The starting design is a 124-residue nanobody, modelled with its CDR2 and CDR3 loops against a largely helical face of a DUF1795 domain-containing protein from Planctomycetia. The structures and binding changes described here all come from a computer model's assessment of predicted interfaces, and none is measured.

Target sequence: MNSPILSPLQLGDGDLFGMALLEPGLTSDLSTWTVTIHKHGLLTQTVLVRQPPRYDDQLVVLRQSVPRERIDGLKQIVLEEDLLTFGAFPTLYATDQEQTRLVIHLFGQRVTIDAYGPYFTVECGGSDEDKAKARRYCRLWEAILELTPFTPYGGLR

Starting nanobody: DVQLVESGGGLVHPGGSLRLSCAASGRTSILYAMGWFRQAPGKDREFVAAIRLRVGLTYYADSVQGRFTISRDNDKNSVYLQMNSLKPEDTAVYYCAAADDIGPVYDEDLYDYWGRGTQVTVSS

Co-folded model of the target and the binder:
């Protein structure tokens, strides 16, 4: 019995936001946990449920409506935190940290931010500037996570 | 404005357990983190544990790792500190703290809201 095939986070037409926890190792585009949010309010989550040992991995797809007001709140965070001009996430020299991705498609622009260990960088980044930049990333991450049925940190909301 | 009220402190023998509670009231929807600090007589206040409210990540000082557990209730207005295997060096006033920003949770300067504290005494 084959395990489900992992795939990269992809934004379709009309998707404004994407969020992913990426697989560690050489193939950084593959994900076990993704969220997309469409401009009309459809949130789609895909999560690979793994149980030790890896006997019965299952790909779960969830869809739900998100109120317009919450989508407007996400746009406001992007503007307030200047995320469209974010640039590269600060480099972190640590092991065993999560690899994350945010994708923003707003105002004719598409920005992808790959962040290794965003919360570890908030705590232990190399400079105050690095820590502050990590906080800007985490604000959008948390705001999307609050809308998300399964969290990467502890199961179904 | 946010107010924090601690409860659950007391006297316990070494090896015993206590559960501290912190009730938040007011504009609690602006909070990003809550945690516990403690101050023993003659010592500086030190970090004990914290939780990032919106993501559920928990953090502990090395001295309490494995013995203490921070948690929150489902309505998100209260945070608890379960303290097991208590030692005399855990004797302190325990303060609940809360932050309205994302930042380094070990740093007491992150927290702008503080409770009055509750005494924990571990003694024979």
């Amino acid at each position: 019995m084959n395990s489900p095939i992992l795939s990269p986070l992809q934004l379709g037409d009309g998707d404004l936001f994407g969020m992913a926890l990426l697989e560690p190792g050489l193939t950084s585009d593959l994900s076990t946990w993704t969220v997309t949010i469409h401009k009309h309010g459809l949130l789609t989550q895909t999560v690979l449920v793994r149980q030790p040992p890896r006997y019965d991995d299952q790909l779960v797809v969830l869809r739900q409506s998100v109120p317009r007001e919450r989508i407007d709140g996400l746009k406001q965070i992007v503007l307030e935190e200047d995320l469209l001009t974010f640039g590269a996430f600060p480099t972190l020299y640590a092991t065993d940290q999560e690899q994350t991705r945010l994708v923003i498609h707003l105002f004719g622009q598409r920005v992808t931010i790959d962040a290794y260990g965003p919360y570890f960088t908030v705590e232990c980044g190399g400079s105050d500037e690095d820590k502050a930049k990590a906080r800007r990333y985490c604000r959008l991450w948390e705001a999307i996570l609050e809308l998300t049925p399964f969290t990467p940190y502890g199961g179904l909301r | 404005d946010v107010q924090l009220v601690e409860s659950g402190g007391g006297l316990v023998h070494p090896g015993g357990s206590l559960r501290l509670s912190c009730a938040a009231s007011g504009r609690t929807s602006i909070l990003y983190a809550m945690g516990w600090f403690r101050q023993a007589p003659g010592k500086d206040r030190e970090f004990v544990a914290a939780i990032r409210l919106r993501v559920g990540l928990t953090y502990y000082a090395d001295s309490v790792q494995g013995r203490f557990t921070i948690s929150r209730d489902n309505d998100k207005n209260s945070v608890y500190l379960q303290m097991n295997s208590l030692k005399p060096e855990d004797t302190a006033v325990y303060y609940c703290a809360a932050a309205d920003d994302i930042g380094p949770v070990y740093d007491e300067d992150l927290y702008d809201y503080w409770g009055r504290g509750t005494q924990v005494t571990v003694s024979s």

Residues are numbered sequentially along each chain, not by an antibody scheme. In CDR2, Arg52 and Arg54 form salt bridges with the target's Glu123 and Glu146, while Val55 and Leu57 lie against its Tyr119 and Tyr153. In CDR3, Asp101 pairs with the target's Arg139, Ile102 rests along the helix bearing Arg135 to Glu142, and Pro104, Val105 and Tyr106 gather around the target's Glu123. This design is the first running best.

Trial 1 is R52V, replacing the CDR2 arginine that rests on the target's Tyr119 and pairs with Glu123. Predicted affinity is essentially unchanged, and the edit is not kept. Valine retains the Tyr119 contact but cannot form the salt bridge. The pose shifts, bringing the binder's Tyr32 and Arg54 to the target's Glu142, which may offset the loss.

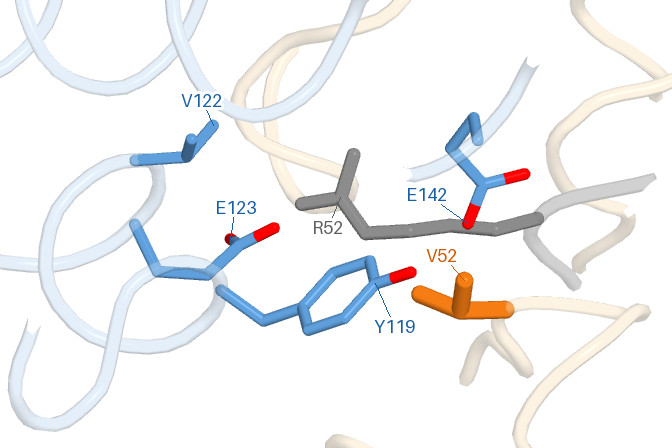
R52V beside the target's Tyr119 and Glu123, with the old side chain gray, the new one orange and target residues blue. Throughout, dashed lines are the polar contacts of just the one model drawn; the description keeps to bonds found in a majority of the models.

Trial 2, R54G/L57G, removes the CDR2 side chains that reach the target's Glu146 and its Tyr119 and Tyr153, respectively. Predicted affinity falls sharply, and the model cannot place the variant reliably. Glycine offers no side chain to bury and loosens the backbone, so both lost contact and a floppier loop may contribute.

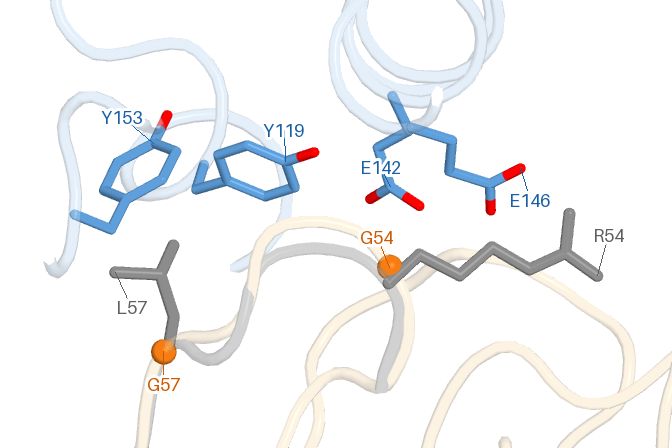
R54G/L57G laid onto the earlier pose, near the target's Tyr119, Glu146 and Tyr153.

Trial 3, R54N/Y106W, changes the arginine paired with the target's Glu146 and the CDR3 tyrosine lying against Glu123. The variant scores below the running best. Asn54 hydrogen-bonds to the target's Glu142 and still touches Glu146, while Trp106 stays against Glu123. A neutral hydrogen bond may be a poor trade for the salt bridge, though the tryptophan could also be responsible.

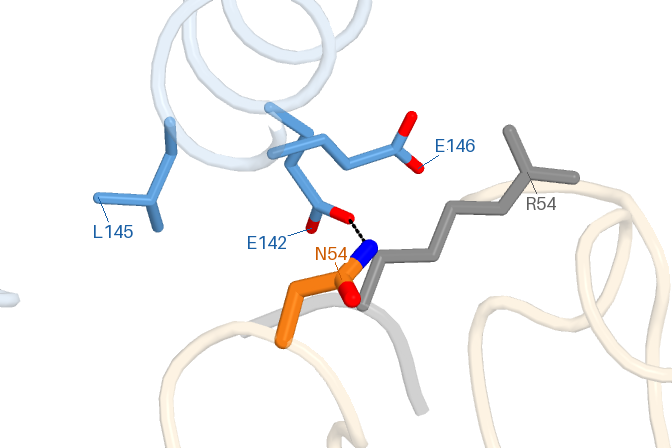
R54N with the target's Glu142, Leu145 and Glu146.

In trial 4, V55R/P104H, the old valine sits among the target's Tyr119, Glu142, Leu145 and Tyr153, and the proline touches Glu123. Predicted affinity decreases. Arg55 pairs with the target's Glu98 and hydrogen-bonds to Tyr153 but leaves Glu142 and Leu145, while His104 hydrogen-bonds to Glu123. The new polar bonds may not repay the loss of compact nonpolar packing or of proline's rigidity.

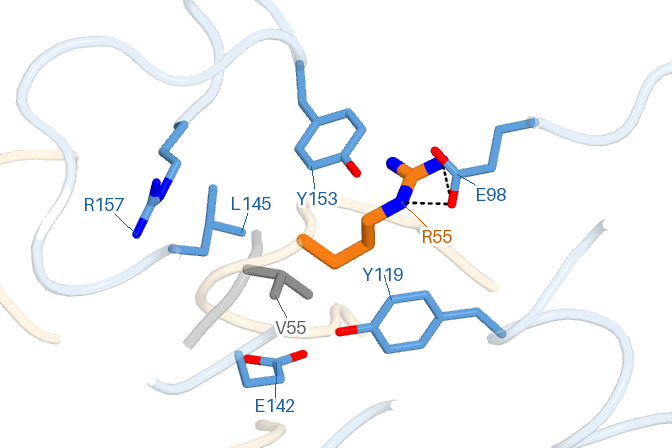
V55R among the target's Glu98, Tyr119, Leu145 and Tyr153.

Trial 5 makes Y106K/L110N in CDR3, where the tyrosine leans on the target's Glu123 and the leucine has no consistent partner. Predicted affinity rises, and this becomes the running best. Lys106 only grazes Glu123, and Asn110 stays clear of the target, so direct contacts do not explain the gain. A positive charge near the glutamate, or a change in the loop's preferred shape, could contribute.

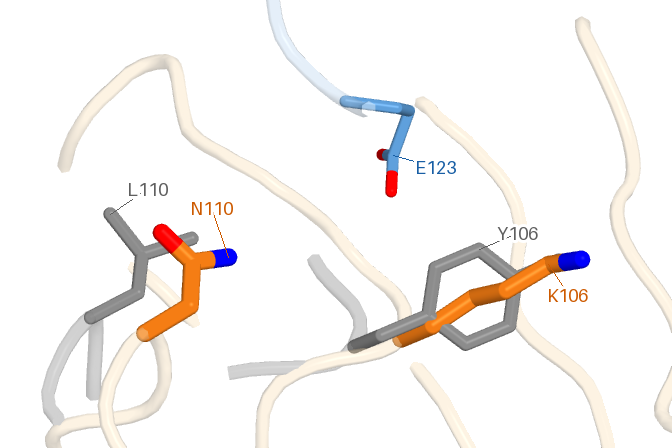
Y106K/L110N, shown with the target's Glu123.

Trial 6, R52N/P104V, alters the arginine against the target's Tyr119 and Glu123 along with the proline that also touches Glu123. The result scores far below the running best, with no dependable binding geometry. Asparagine lacks arginine's reach and charge, and valine frees a backbone that proline restrains; either might unsettle this side of the interface.

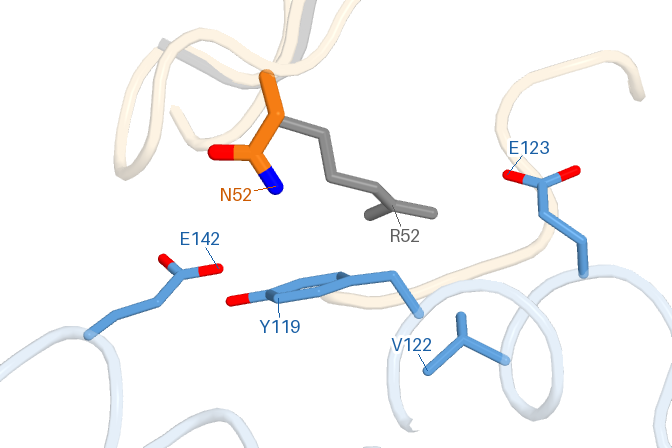
R52N laid onto the earlier pose, near the target's Tyr119 and Glu123.

Trial 7 is R54I/G103M. The arginine pairs with the target's Glu146, and the CDR3 glycine only skims Val122, Glu123 and Arg135. Predicted affinity increases, and both edits are carried forward. Ile54 nestles against the target's Glu142, Leu145 and Glu146, and Met103 lies along Arg135. The binder's Pro104 takes over contact with the target's Val122 from Ile102. Charged side chains have nonpolar stems, and covering these and Leu145 plausibly outweighs an exposed salt bridge, although neither edit can be credited alone.

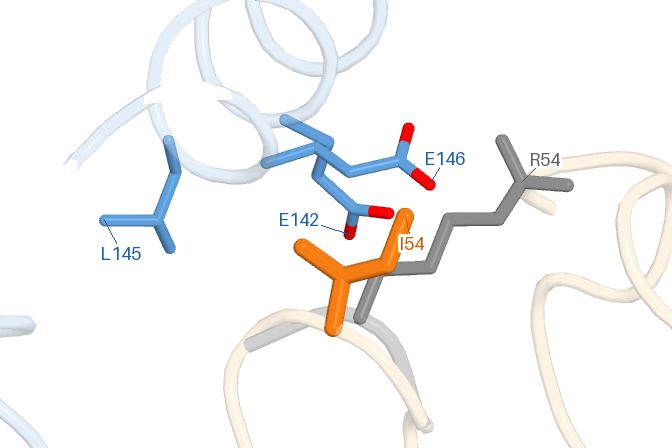
R54I with the target's Glu142, Leu145 and Glu146.

Trial 8, R52K, swaps one positive side chain for another at the target's Tyr119 and Glu123. Predicted affinity falls steeply. Lysine keeps both the tyrosine contact and the salt bridge, so the contacts leave the drop unexplained. Arginine's flat guanidinium group may fit between ring and carboxylate in a way that lysine's amine cannot.

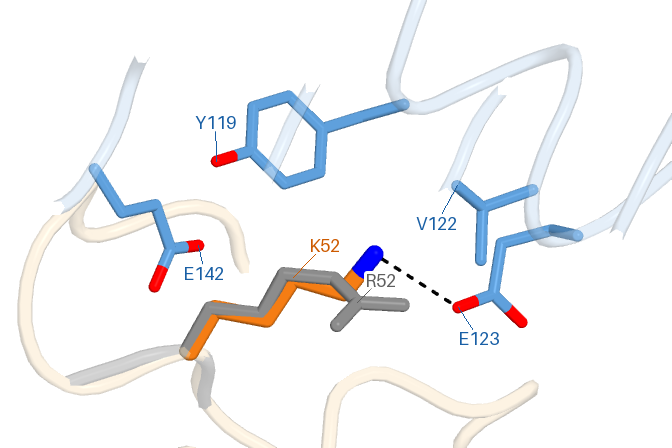
R52K beside the target's Tyr119 and Glu123.

Trial 9 makes V105E at a CDR3 residue whose backbone hydrogen-bonds to the target's Glu123. This design scores below the running best. The backbone bond survives, but the new carboxylate sits close to that of Glu123, and repulsion between them is the likely cost.

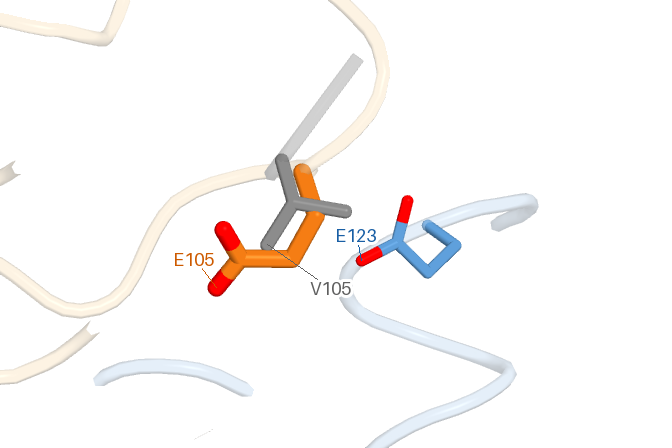
V105E next to the target's Glu123.

Trial 10, R52F/I102M, replaces the arginine at the target's Tyr119 and Glu123 and the isoleucine covering Cys138, Arg139 and Glu142, whose backbone also bonds to Arg135. Predicted affinity decreases greatly, and no trustworthy pose emerges. Phenylalanine cannot pair with a glutamate, and methionine is more flexible than isoleucine. Given trial 8, losing Arg52 could be enough, so methionine's own effect stays unknown.

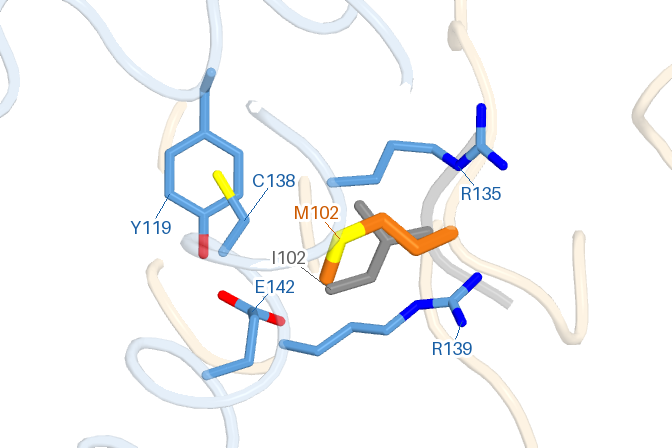
I102M with the target's Arg135, Cys138, Arg139 and Glu142.

Trial 11 is Y32R, at a CDR1 tyrosine that just brushes the target's Glu142. Predicted affinity rises, giving a new running best. Arg32 forms salt bridges with the target's Glu142 and Glu146, which lie a helical turn apart. It probably supplies the countercharge this acidic patch has lacked since R54I, while the binder's Ile54 continues to provide packing.

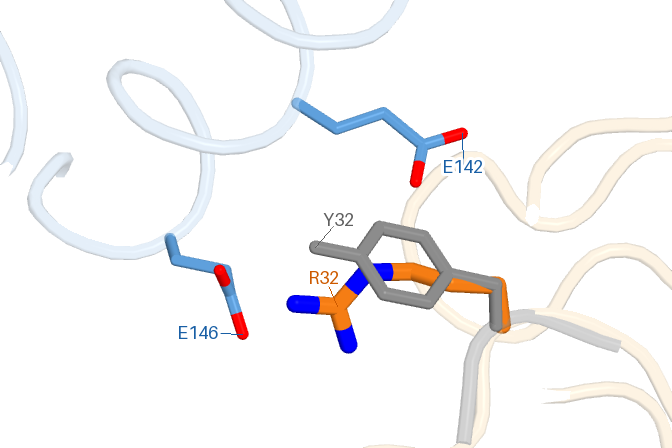
Y32R with the target's Glu142 and Glu146.

In trial 12, R52V/L57F, both old residues touch the target's Tyr119, and the arginine also pairs with Glu123. The variant scores far below the running best. Phe57 spreads across the target's Glu98, Tyr119 and Tyr153, but Val52 loses the salt bridge, and the binder's Asp101 switches from the target's Arg139 to Arg135. R52V was neutral in trial 1, so either phenylalanine is costly or the edited nanobody can no longer compensate by shifting.

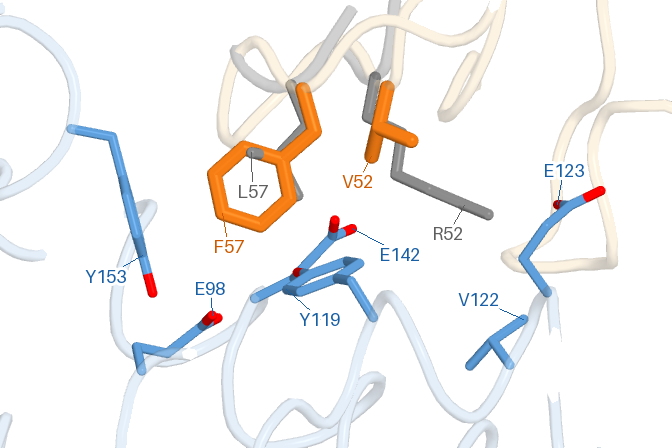
R52V/L57F among the target's Glu98, Tyr119, Glu123 and Tyr153.

Trial 13, R32H/M103V, changes the arginine bridging the target's Glu142 and Glu146 and the methionine lying along Arg135. Predicted affinity falls. His32 manages only a hydrogen bond to Glu142, and Val103 scarcely reaches the target. Both replacements are shorter and histidine is mostly uncharged, suggesting that reach, charge or both matter here.

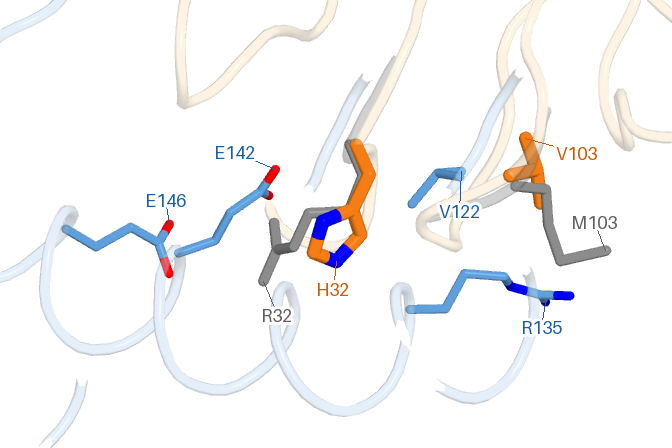
R32H/M103V with the target's Val122, Arg135, Glu142 and Glu146.

Trial 14, R52I/D101S, edits the binder's salt-bridge partners for the target's Glu123 and Arg139. There is a large decrease in predicted affinity, and the model finds no convincing placement. Neither new residue is charged, so the variant probably loses anchoring on both target helices, though the shares cannot be separated.

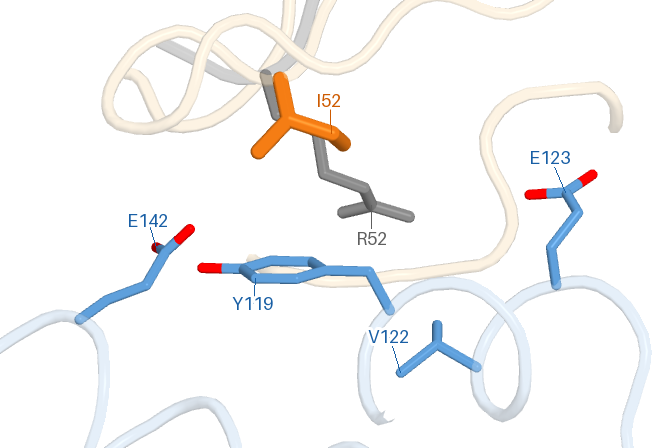
R52I beside the target's Tyr119 and Glu123.

Trial 15 is D101E/I102W, where the aspartate pairs with the target's Arg139 and the isoleucine covers Cys138, Arg139 and Glu142. Predicted affinity falls a long way. Glu101 keeps its charge yet finds no lasting partner. Trp102 extends to the target's Tyr119, Val122 and Arg135 and hydrogen-bonds to Glu142, but leaves Arg139. The bulky ring may displace the loop, or glutamate may be too long for the original pairing.

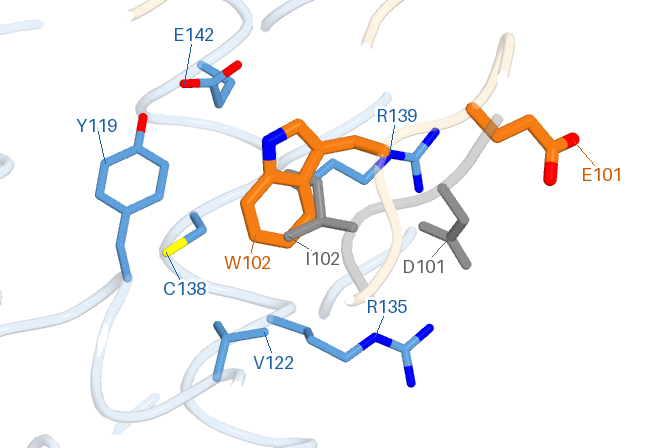
D101E/I102W among the target's Val122, Arg135, Arg139 and Glu142.

Trial 16 makes R52M, again at the arginine that meets the target's Tyr119 and Glu123. It scores far below the running best. Methionine keeps the tyrosine contact but not the salt bridge, and small contact gains in CDR3 do not compensate. Taken with the lysine result, this suggests that the edited nanobody needs arginine's shape and charge together.

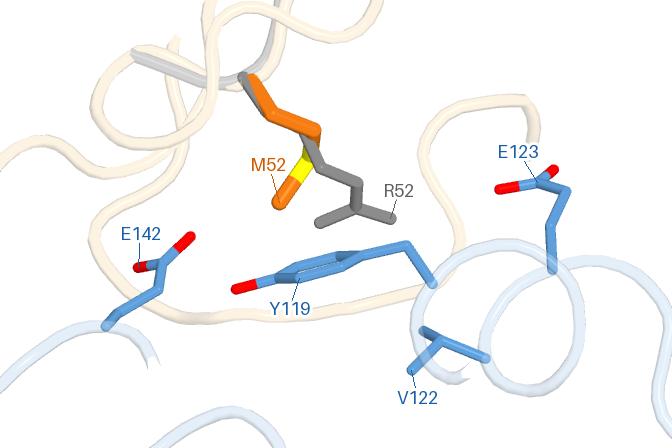
R52M beside the target's Tyr119 and Glu123.

Trial 17, I102Q, puts a polar side chain where isoleucine covers the target's Cys138, Arg139 and Glu142. Predicted affinity decreases. Glutamine keeps those contacts and adds a hydrogen bond to Glu142, but the neighbouring Asp101 loses its salt bridge to the target's Arg139. A branched nonpolar residue may suit this spot better and help hold the aspartate in place.

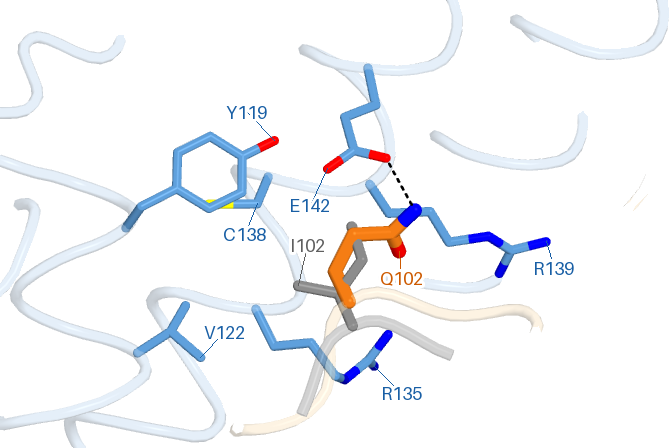
I102Q with the target's Cys138, Arg139 and Glu142.

The best design overall comes from trial 11 and carries Y32R/R54I/G103M/Y106K/L110N. Its predicted affinity is far above that of the start, and its interface is modelled with confidence.

Final nanobody: DVQLVESGGGLVHPGGSLRLSCAASGRTSILRAMGWFRQAPGKDREFVAAIRLIVGLTYYADSVQGRFTISRDNDKNSVYLQMNSLKPEDTAVYYCAAADDIMPVKDEDNYDYWGRGTQVTVSS

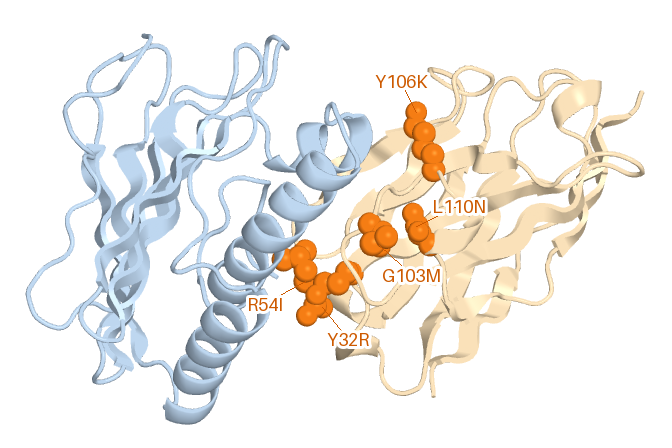
The final complex, with the target pale blue, the binder pale orange and side chains that differ from the start as orange spheres.

For this target, the predictions favor compact nonpolar contacts flanked by well-placed charges. Arginine at binder position 32 serves the target's Glu142 and Glu146, and arginine at 52 serves Tyr119 and Glu123. Only the starting design tolerates a replacement at 52, valine, and it does so with a shifted pose. Aspartate at 101 complements the target's Arg139, and designs that lose this pairing score lower.

Among the nonpolar positions, the favored arrangement has Ile54 by the target's Leu145, Val55 and Leu57 on Tyr119, Ile102 over Cys138, Met103 along Arg135 and Pro104 against Val122. Near the target's Glu123, the predictions favor keeping the backbone hydrogen bond from Val105, with Lys106 nearby. Support for positions 54, 55, 57, 101, 103, 104, 106 and 110 comes only from paired edits and is less certain.

The predictions argue against an acidic side chain beside the target's Glu123, glutamine at binder position 102, and even lysine in place of Arg52. More tentatively, they disfavor stripping CDR2 side chains to glycine or adding bulky rings at 57 and 102. Extra contacts alone do not reliably raise predicted affinity, especially when they come at the cost of an existing charge pair.